Q: What is the target?

A: It is the cell division protein BolA from Cellvibrionales, possibly just one domain of it. The binder is a nanobody, and its site spans helices, strands and a loop.

Q: The target sequence is MSIDEIRALLELRFPATYIDVKYIGNQYLITVVDDKFVGKKPVQRQQLVYSALKQAIMCGTIHAVQIKTFSKNEWQQYTSNMG

The starting nanobody is EVQLVESGGGLVQPGGSLRLSCTTSTSIFGLYERGWYRQAPGKQRELVASIGSDGSTNYADSMKGRFTISRDNARNTVFLEMNNLTTEDTAVYYCNARFEINKYEGMIYWGQGTQVTVSS

Predicted complex (target, then binder):
């Protein structure tokens, strides 16, 4: 499953401010910025993103994924600290 | 890179038992959960059992009393003991590991799966 197909799966679940999908070092690196994450613990955020990718896992496409999740406010702070 | 290797699957008669093992290639900082899932032909992958870093366990209702999840932290291994197996338990069984890297980042690794076949 291509990066574009994975992004499309995420876009169906998250009308997100920002979605980034990369494939690096035999892992997918996924960043989702969405206020759906407000008030949720990291495990809950990971499970929301993971549920959107369930079909890709059934096909054996994804064996490892790193997930970054942010609310809009968290993303602004995170990117401001990165400069 | 963390790799998960399942073992212990195979062919077993109804009423029999199997013990599945899943070993990670390294210890994992931030590990909070290990789990076993299964996928039968034509069905969605479903949770069988999970075990938290604090030792708390969770079982799917249909598996309670027959299946036991346990872990050996020194060997980086999680186990699934399966008893009183029926043909309905035939599936590919997958393990996973879930961990937090920091407050924004998490990681999930999945194994390749091991086949369990219950047939007379």
């Amino acid at each position: 499953m291509s990066i574009d197909e994975i992004r499309a799966l995420l876009e169906l679940r998250f009308p997100a401010t920002y979605i980034d999908v990369k494939y690096i070092g035999n892992q997918y690196l996924i960043t989702v910025v969405d206020d759906k994450f407000v008030g949720k613990k990291p495990v809950q955020r990971q499970q929301l993103v993971y549920s959107a990718l369930k079909q890709a896992i059934m096909c054996g496409t994804i064996h490892a994924v790193q997930i970054k999740t942010f609310s809009k406010n968290e993303w602004q702070q995170y990117t401001s600290n990165m400069g | 890179e963390v790799q998960l290797v399942e073992s212990g699957g195979g062919l077993v008669q109804p009423g029999g038992s199997l013990r599945l093992s899943c070993t990670t290639s390294t210890s994992i900082f931030g590990l909070y959960e290990r789990g076993w899932y299964r996928q039968a032909p034509g069905k969605q992958r479903e949770l069988v059992a999970s075990i938290g870093s604090d030792g708390s366990t969770n079982y799917a209702d249909s598996m309670k009393g027959r299946f036991t999840i346990s872990r050996d932290n020194a060997r980086n291994t999680v186990f699934l003991e399966m008893n009183n197996l029926t043909t309905e338990d035939t599936a590919v069984y997958y393990c996973n590991a879930r961990f937090e890297i920091n407050k924004y980042e998490g990681m999930i690794y999945w194994g390749q799966g091991t086949q369990v076949t219950v047939s007379s």

How should I read the results?

A: Structures and binding changes alike are computed predictions, unconfirmed by measurement. Numbering runs sequentially along each chain and follows no antibody scheme. All mutations are in the binder.

Q: What does I108V in CDR3 do?

A: Predicted affinity falls. I108 rests against target Y50 and pairs its backbone with target V65. Valine is a carbon shorter and may fit less snugly here, but the design has no reliable pose to confirm that.

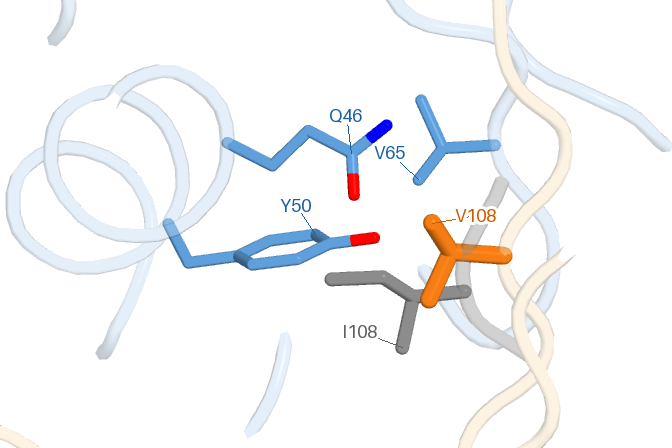
I108V is shown near target Q46, Y50 and V65, with the old side chain gray, the new one orange and target residues blue. Here and below, any dashes link polar atoms that lie close in one sampled model; the text follows the consensus of the predictions, so the two can differ.

Q: And I101F, in the same loop?

A: This also lowers predicted affinity. I101 lies against target Q66. An aromatic ring may be too bulky there, though its placement is uncertain.

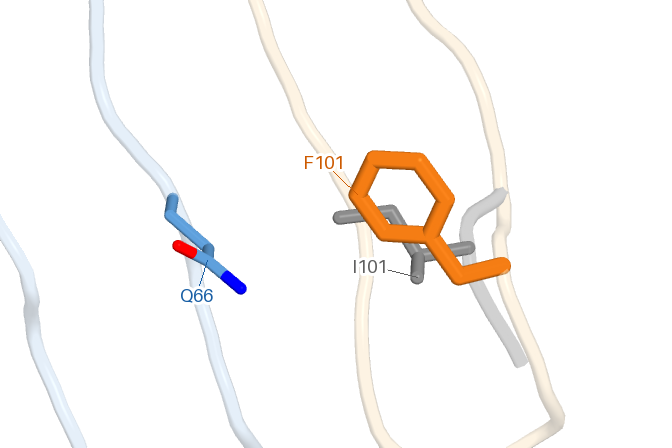
I101F is shown beside target Q66.

Q: What about Y32A in CDR1?

A: Predicted affinity drops. Y32 contacts target V43 and hydrogen-bonds to target Q46. The new pose is unresolved, but alanine lacks both the ring and the hydroxyl, a plausible cost.

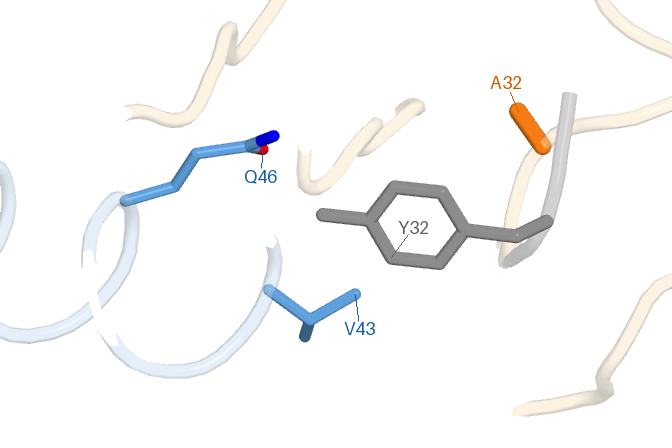
Y32A is overlaid on the earlier pose, with target V43 and Q46.

Q: How does E105Y in CDR3 fare?

A: Its predicted affinity falls. E105 lies along target K68 and forms a salt bridge with it. Tyrosine removes the charge and adds bulk; without a dependable pose, the cause stays open.

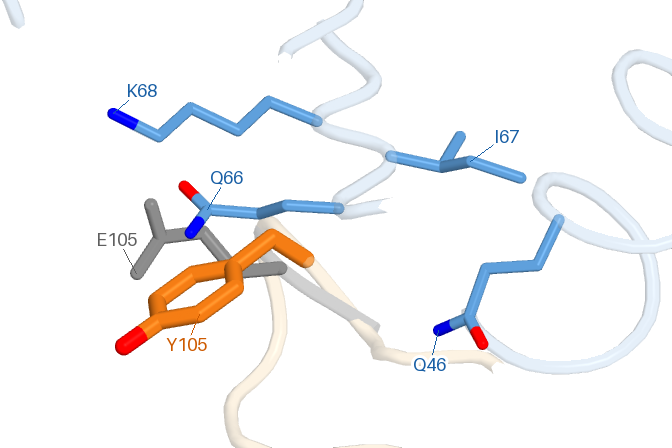
E105Y appears with target Q46, Q66, I67 and K68.

Q: What about Y32F+F99L+Y109A, across CDR1 and CDR3?

A: Predicted affinity falls, so the start remains the running best. Originally, Y32 hydrogen-bonds to target Q46, F99 grazes that residue, and Y109 hydrogen-bonds to target Q27 while contacting target A64. Both hydroxyls disappear, but the pose is uncertain and no single mutation can be blamed.

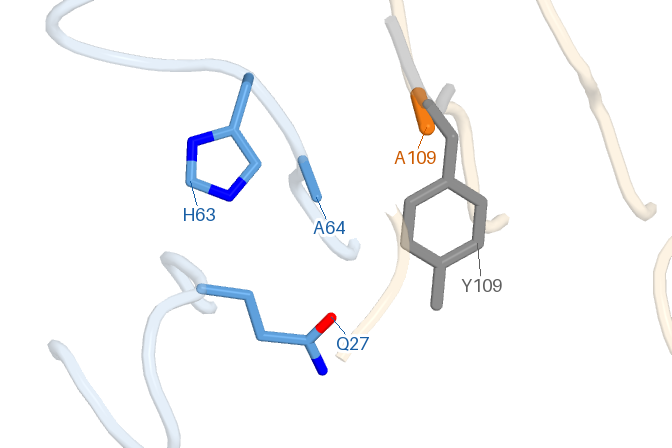
Y109A appears with target Q27, H63 and A64.

Q: What does the charge reversal R98E in CDR3 do?

A: Predicted affinity rises, making this the running best. R98 only brushes target Q47, and E98 only brushes target Q47 and Y50. Elsewhere, binder Y32 gains packing against target Q47, and binder E105 a backbone hydrogen bond to target Q46, so the benefit may be indirect.

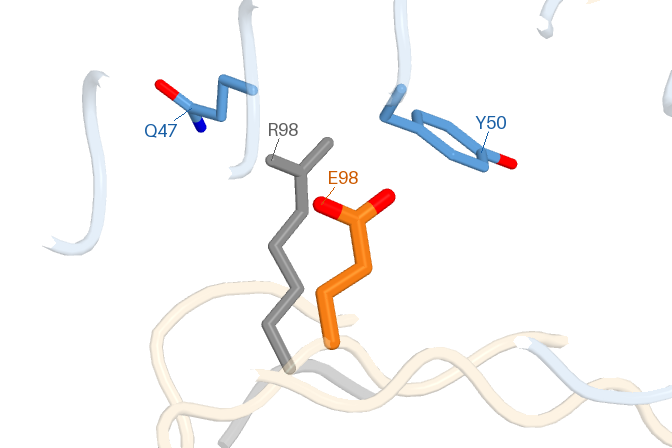
R98E is shown with target Q47 and Y50.

Q: With E98 in place, what about Y109M?

A: It raises predicted affinity and is kept. Y109 sits against target A64, whereas methionine just skims target H63 and A64. Binder I101 regains contact with target Q66. A flexible side chain may let the loop settle, though the contacts explain little.

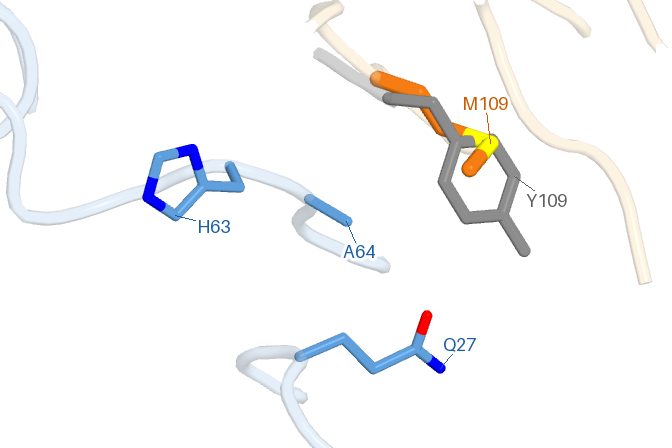
Y109M is shown with target Q27, H63 and A64.

Q: And K103R in CDR3?

A: Predicted affinity is about level, so K103 stays. Lysine grazes target P42; arginine keeps the charge and adds only a glancing contact with target E74.

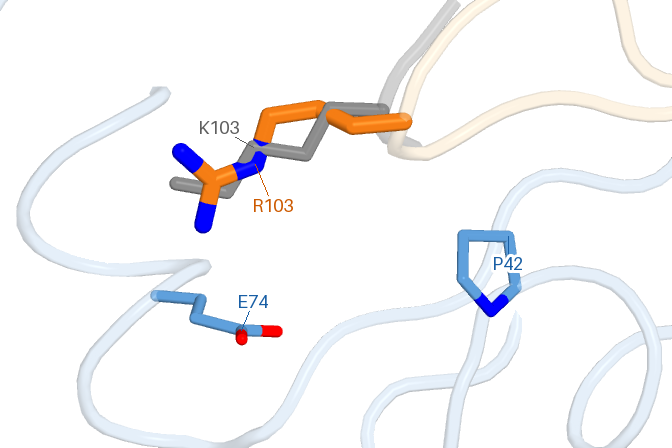
K103R appears beside target P42 and E74.

Q: What happens with K103T+E105N+I108G?

A: Predicted affinity falls sharply. K103 has little contact to lose, but E105 hydrogen-bonds to target Q66 and forms a salt bridge with target K68, while I108 meets target Y50 and V65. No trustworthy pose emerges. Lost charge, lost packing and a looser backbone could all contribute.

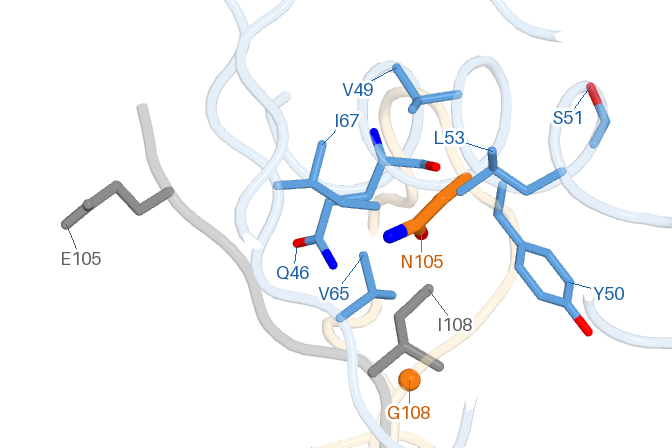
E105N+I108G is overlaid on the earlier pose, with target residues including Q46, Y50, V65 and I67.

Q: How about I101V?

A: There is little change in predicted affinity, and I101 stays. Valine gives up the contact with target Q66, which binder E105 takes over while losing its salt bridge to target K68. That suggests the bridge is dispensable.

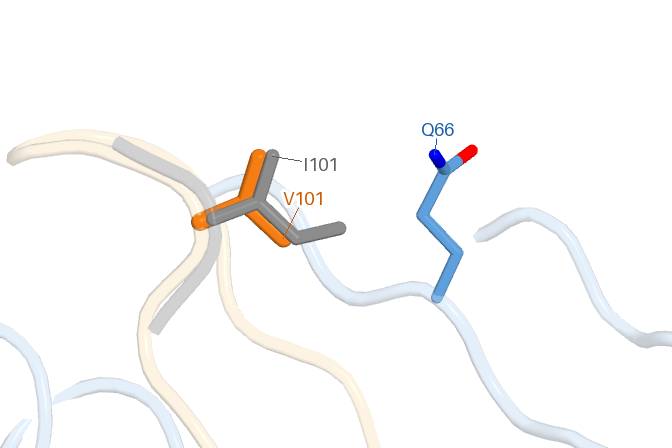
I101V is shown beside target Q66.

Q: What does E100L in CDR3 do?

A: Predicted affinity rises sharply, giving a new running best. Glutamate contacts target P42, while leucine covers V43 too. These nonpolar helix residues probably suit a hydrocarbon better than a charge. Binder G106 gains a backbone hydrogen bond to target Q46, although binder Y32 loses its bond to that residue and binder Y104 leaves target Y78.

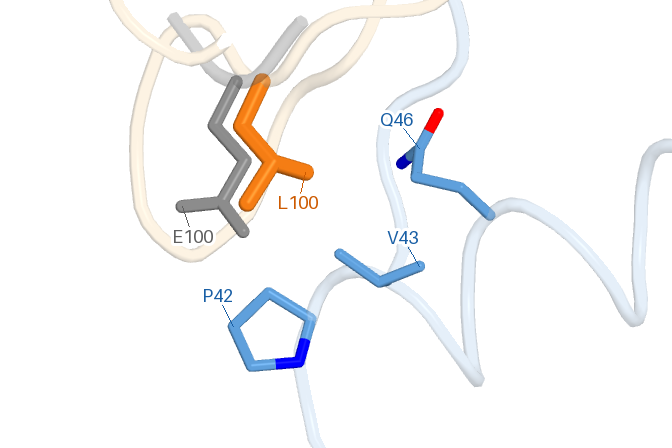
E100L appears with target P42, V43 and Q46.

Q: And G106E, further along CDR3?

A: Predicted affinity falls steeply. The glycine backbone hydrogen-bonds to target Q46 and I67. Glutamate keeps the I67 bond and presses against both residues, but the Q46 bond goes. Despite new contacts elsewhere, binder L100 loses its packing with target V43, as does binder W110 with target H63. A side chain here may displace the loop.

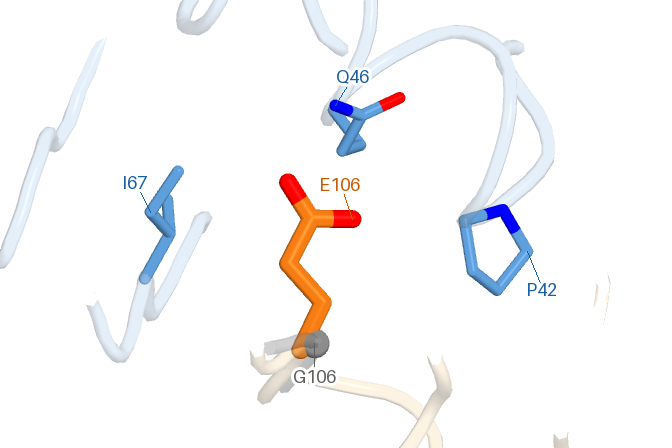
G106E appears with target P42, Q46 and I67.

Q: What about L31V in CDR1?

A: Predicted affinity holds roughly steady, and L31 stays. Neither side chain makes lasting contact with the target.

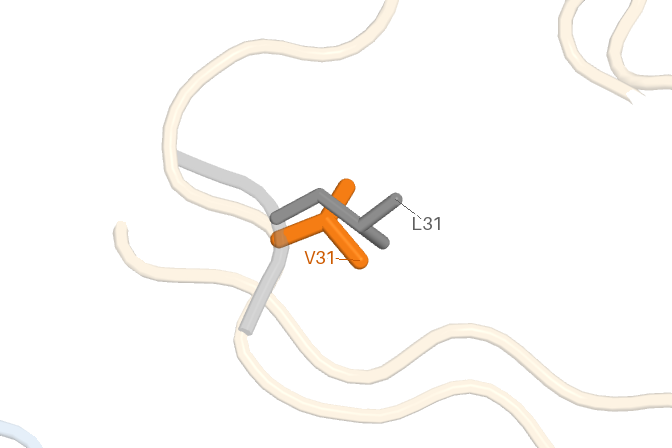
L31V is shown with no target residue close enough to draw.

Q: How does E98M+E105V+M107V, all in CDR3, fare?

A: Predicted affinity rises, and all three enter the running best. E98 has no stable contact by now, whereas M98 reaches target Y50. V105 lies against target Q66 and K68 without the salt bridge, and V107 keeps methionine's contact with Q66. Binder L100 adds target Q46 and binder W110 adds target I62, while binder I101 leaves Q66 and binder G106 loses its Q46 bond. Nonpolar packing and valine's preference for strands may help, but the credit cannot be divided.

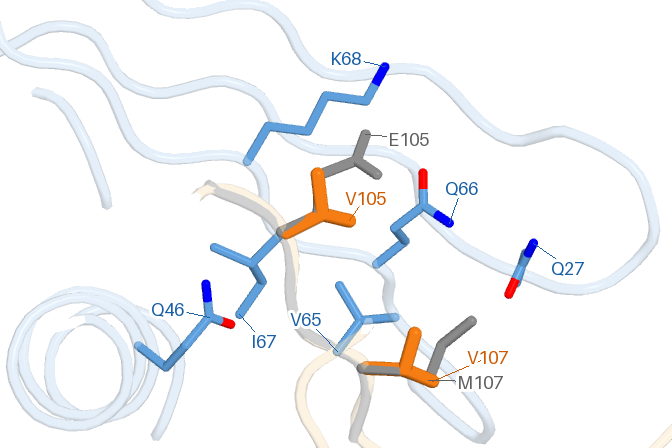
E105V+M107V is shown with target Q27, Q46, V65, Q66, I67 and K68.

Q: What does Y32N do?

A: It brings a large fall in predicted affinity. Tyrosine leans on target V43, while the short, polar asparagine finds no stable partner. Binder M98 and W110 lose target Y50 and I62 respectively, and binder R45 loses its backbone bond to target M58. The ring may steady the wider interface.

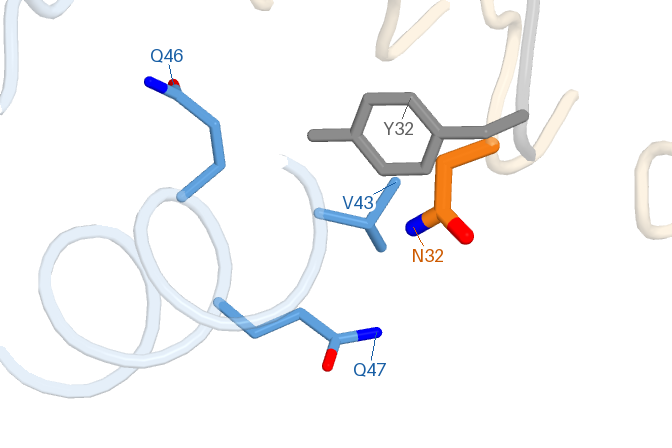
Y32N appears with target V43, Q46 and Q47.

Q: And G106K?

A: Predicted affinity falls a long way. G106 pairs with the backbone of target I67. The lysine design cannot be placed reliably, but a long side chain may crowd that pairing.

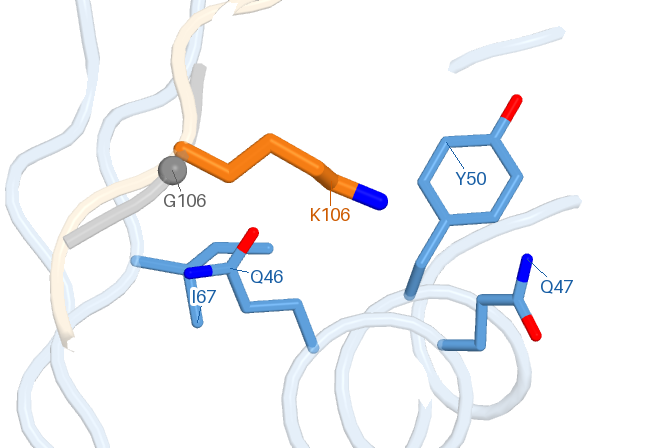
G106K appears with target Q46, Q47, Y50 and I67.

Q: What about G52A+K103R+I108V?

A: Predicted affinity is essentially unchanged, so none is kept. Binder position 52, in CDR2, has no lasting contact either way, and R103 only skims target P42 and E74. V108 preserves isoleucine's contacts with target Y50 and V65, though binder W110 loses target I62. Valine thus seems tolerable in this setting, unlike in the starting design.

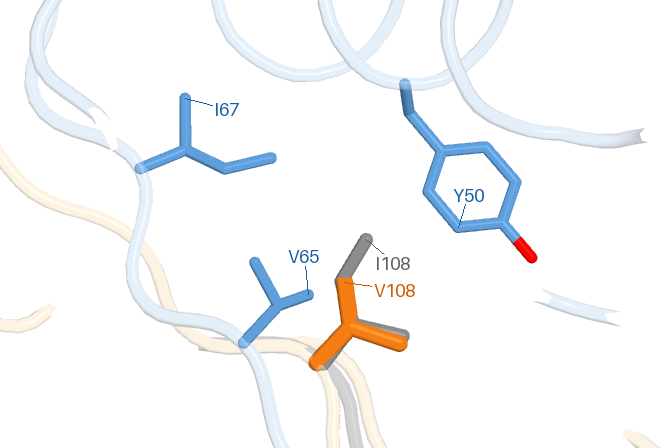
I108V is shown with target Y50, V65 and I67.

Q: How does G106S fare?

A: Predicted affinity falls. Serine keeps the backbone bond to target I67 and contacts target Q46, as binder Y32 and I108 now do. However, binder L100, Y37 and W110 lose packing with target Q46, M58 and I62 respectively. Even a small side chain seems to shift the fit.

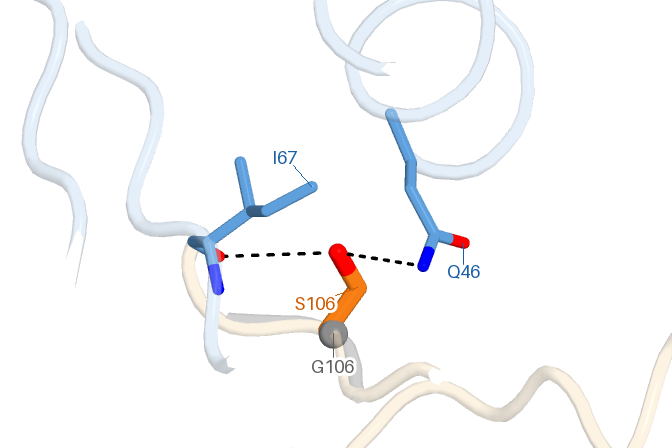
G106S is shown with target Q46 and I67.

Q: And L100T+V105I+I108T?

A: Predicted affinity declines, and the running best stands. T100 keeps target P42 but loses leucine's reach to V43 and Q46. I105 contacts the same residues as valine. T108 gives up packing with target V65 and hydrogen-bonds to target Y50, which loses its bond to binder Y37. Reduced nonpolar contact is a plausible cause, but no mutation is isolated.

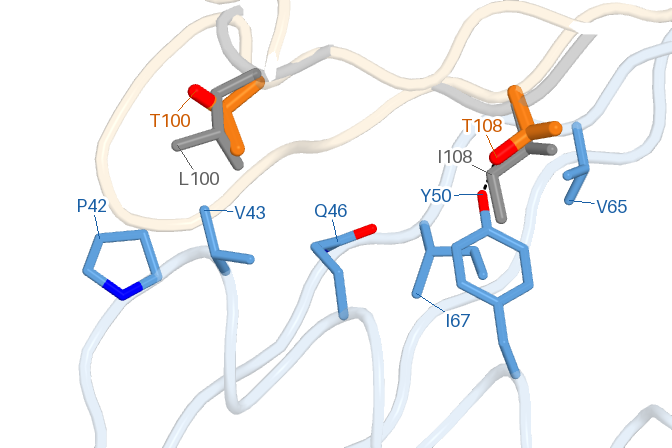
L100T+I108T appears with target P42, V43, Q46, Y50, V65 and I67.

Q: Which design is best overall?

A: The one carrying R98M+E100L+E105V+M107V+Y109M relative to the start. Its predicted affinity is far higher, and its interface is modelled with confidence.

Its sequence is EVQLVESGGGLVQPGGSLRLSCTTSTSIFGLYERGWYRQAPGKQRELVASIGSDGSTNYADSMKGRFTISRDNARNTVFLEMNNLTTEDTAVYYCNAMFLINKYVGVIMWGQGTQVTVSS

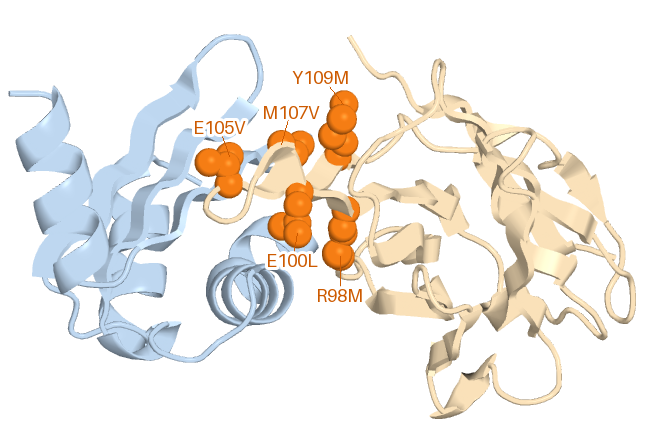
The whole final complex shows the target in pale blue and the binder in pale orange, with side chains that differ from the start as orange spheres.

Q: What does this target want from a binder?

A: The predictions favor a binder strand running along the target's own, with binder Y104, G106, I108 and W110 bonding backbone to backbone with target T69, I67, V65 and H63 respectively. In the framework, binder Y37 hydrogen-bonds to target Y50, and binder R45 to the backbone of target M58.

Around that pairing, they favor mostly nonpolar side chains on the binder: leucine at 100 against target P42 and V43, tyrosine at 32 against V43, and isoleucine at 108 against target Y50 and V65. Methionine is preferred to tyrosine at 109, while M98, V105 and V107 are supported only as a set.

They disfavor small replacements for binder Y32 and the aromatic rings tried at 101 and 105. They also favor leaving glycine at 106, where acidic, basic and small polar side chains all lower predicted affinity.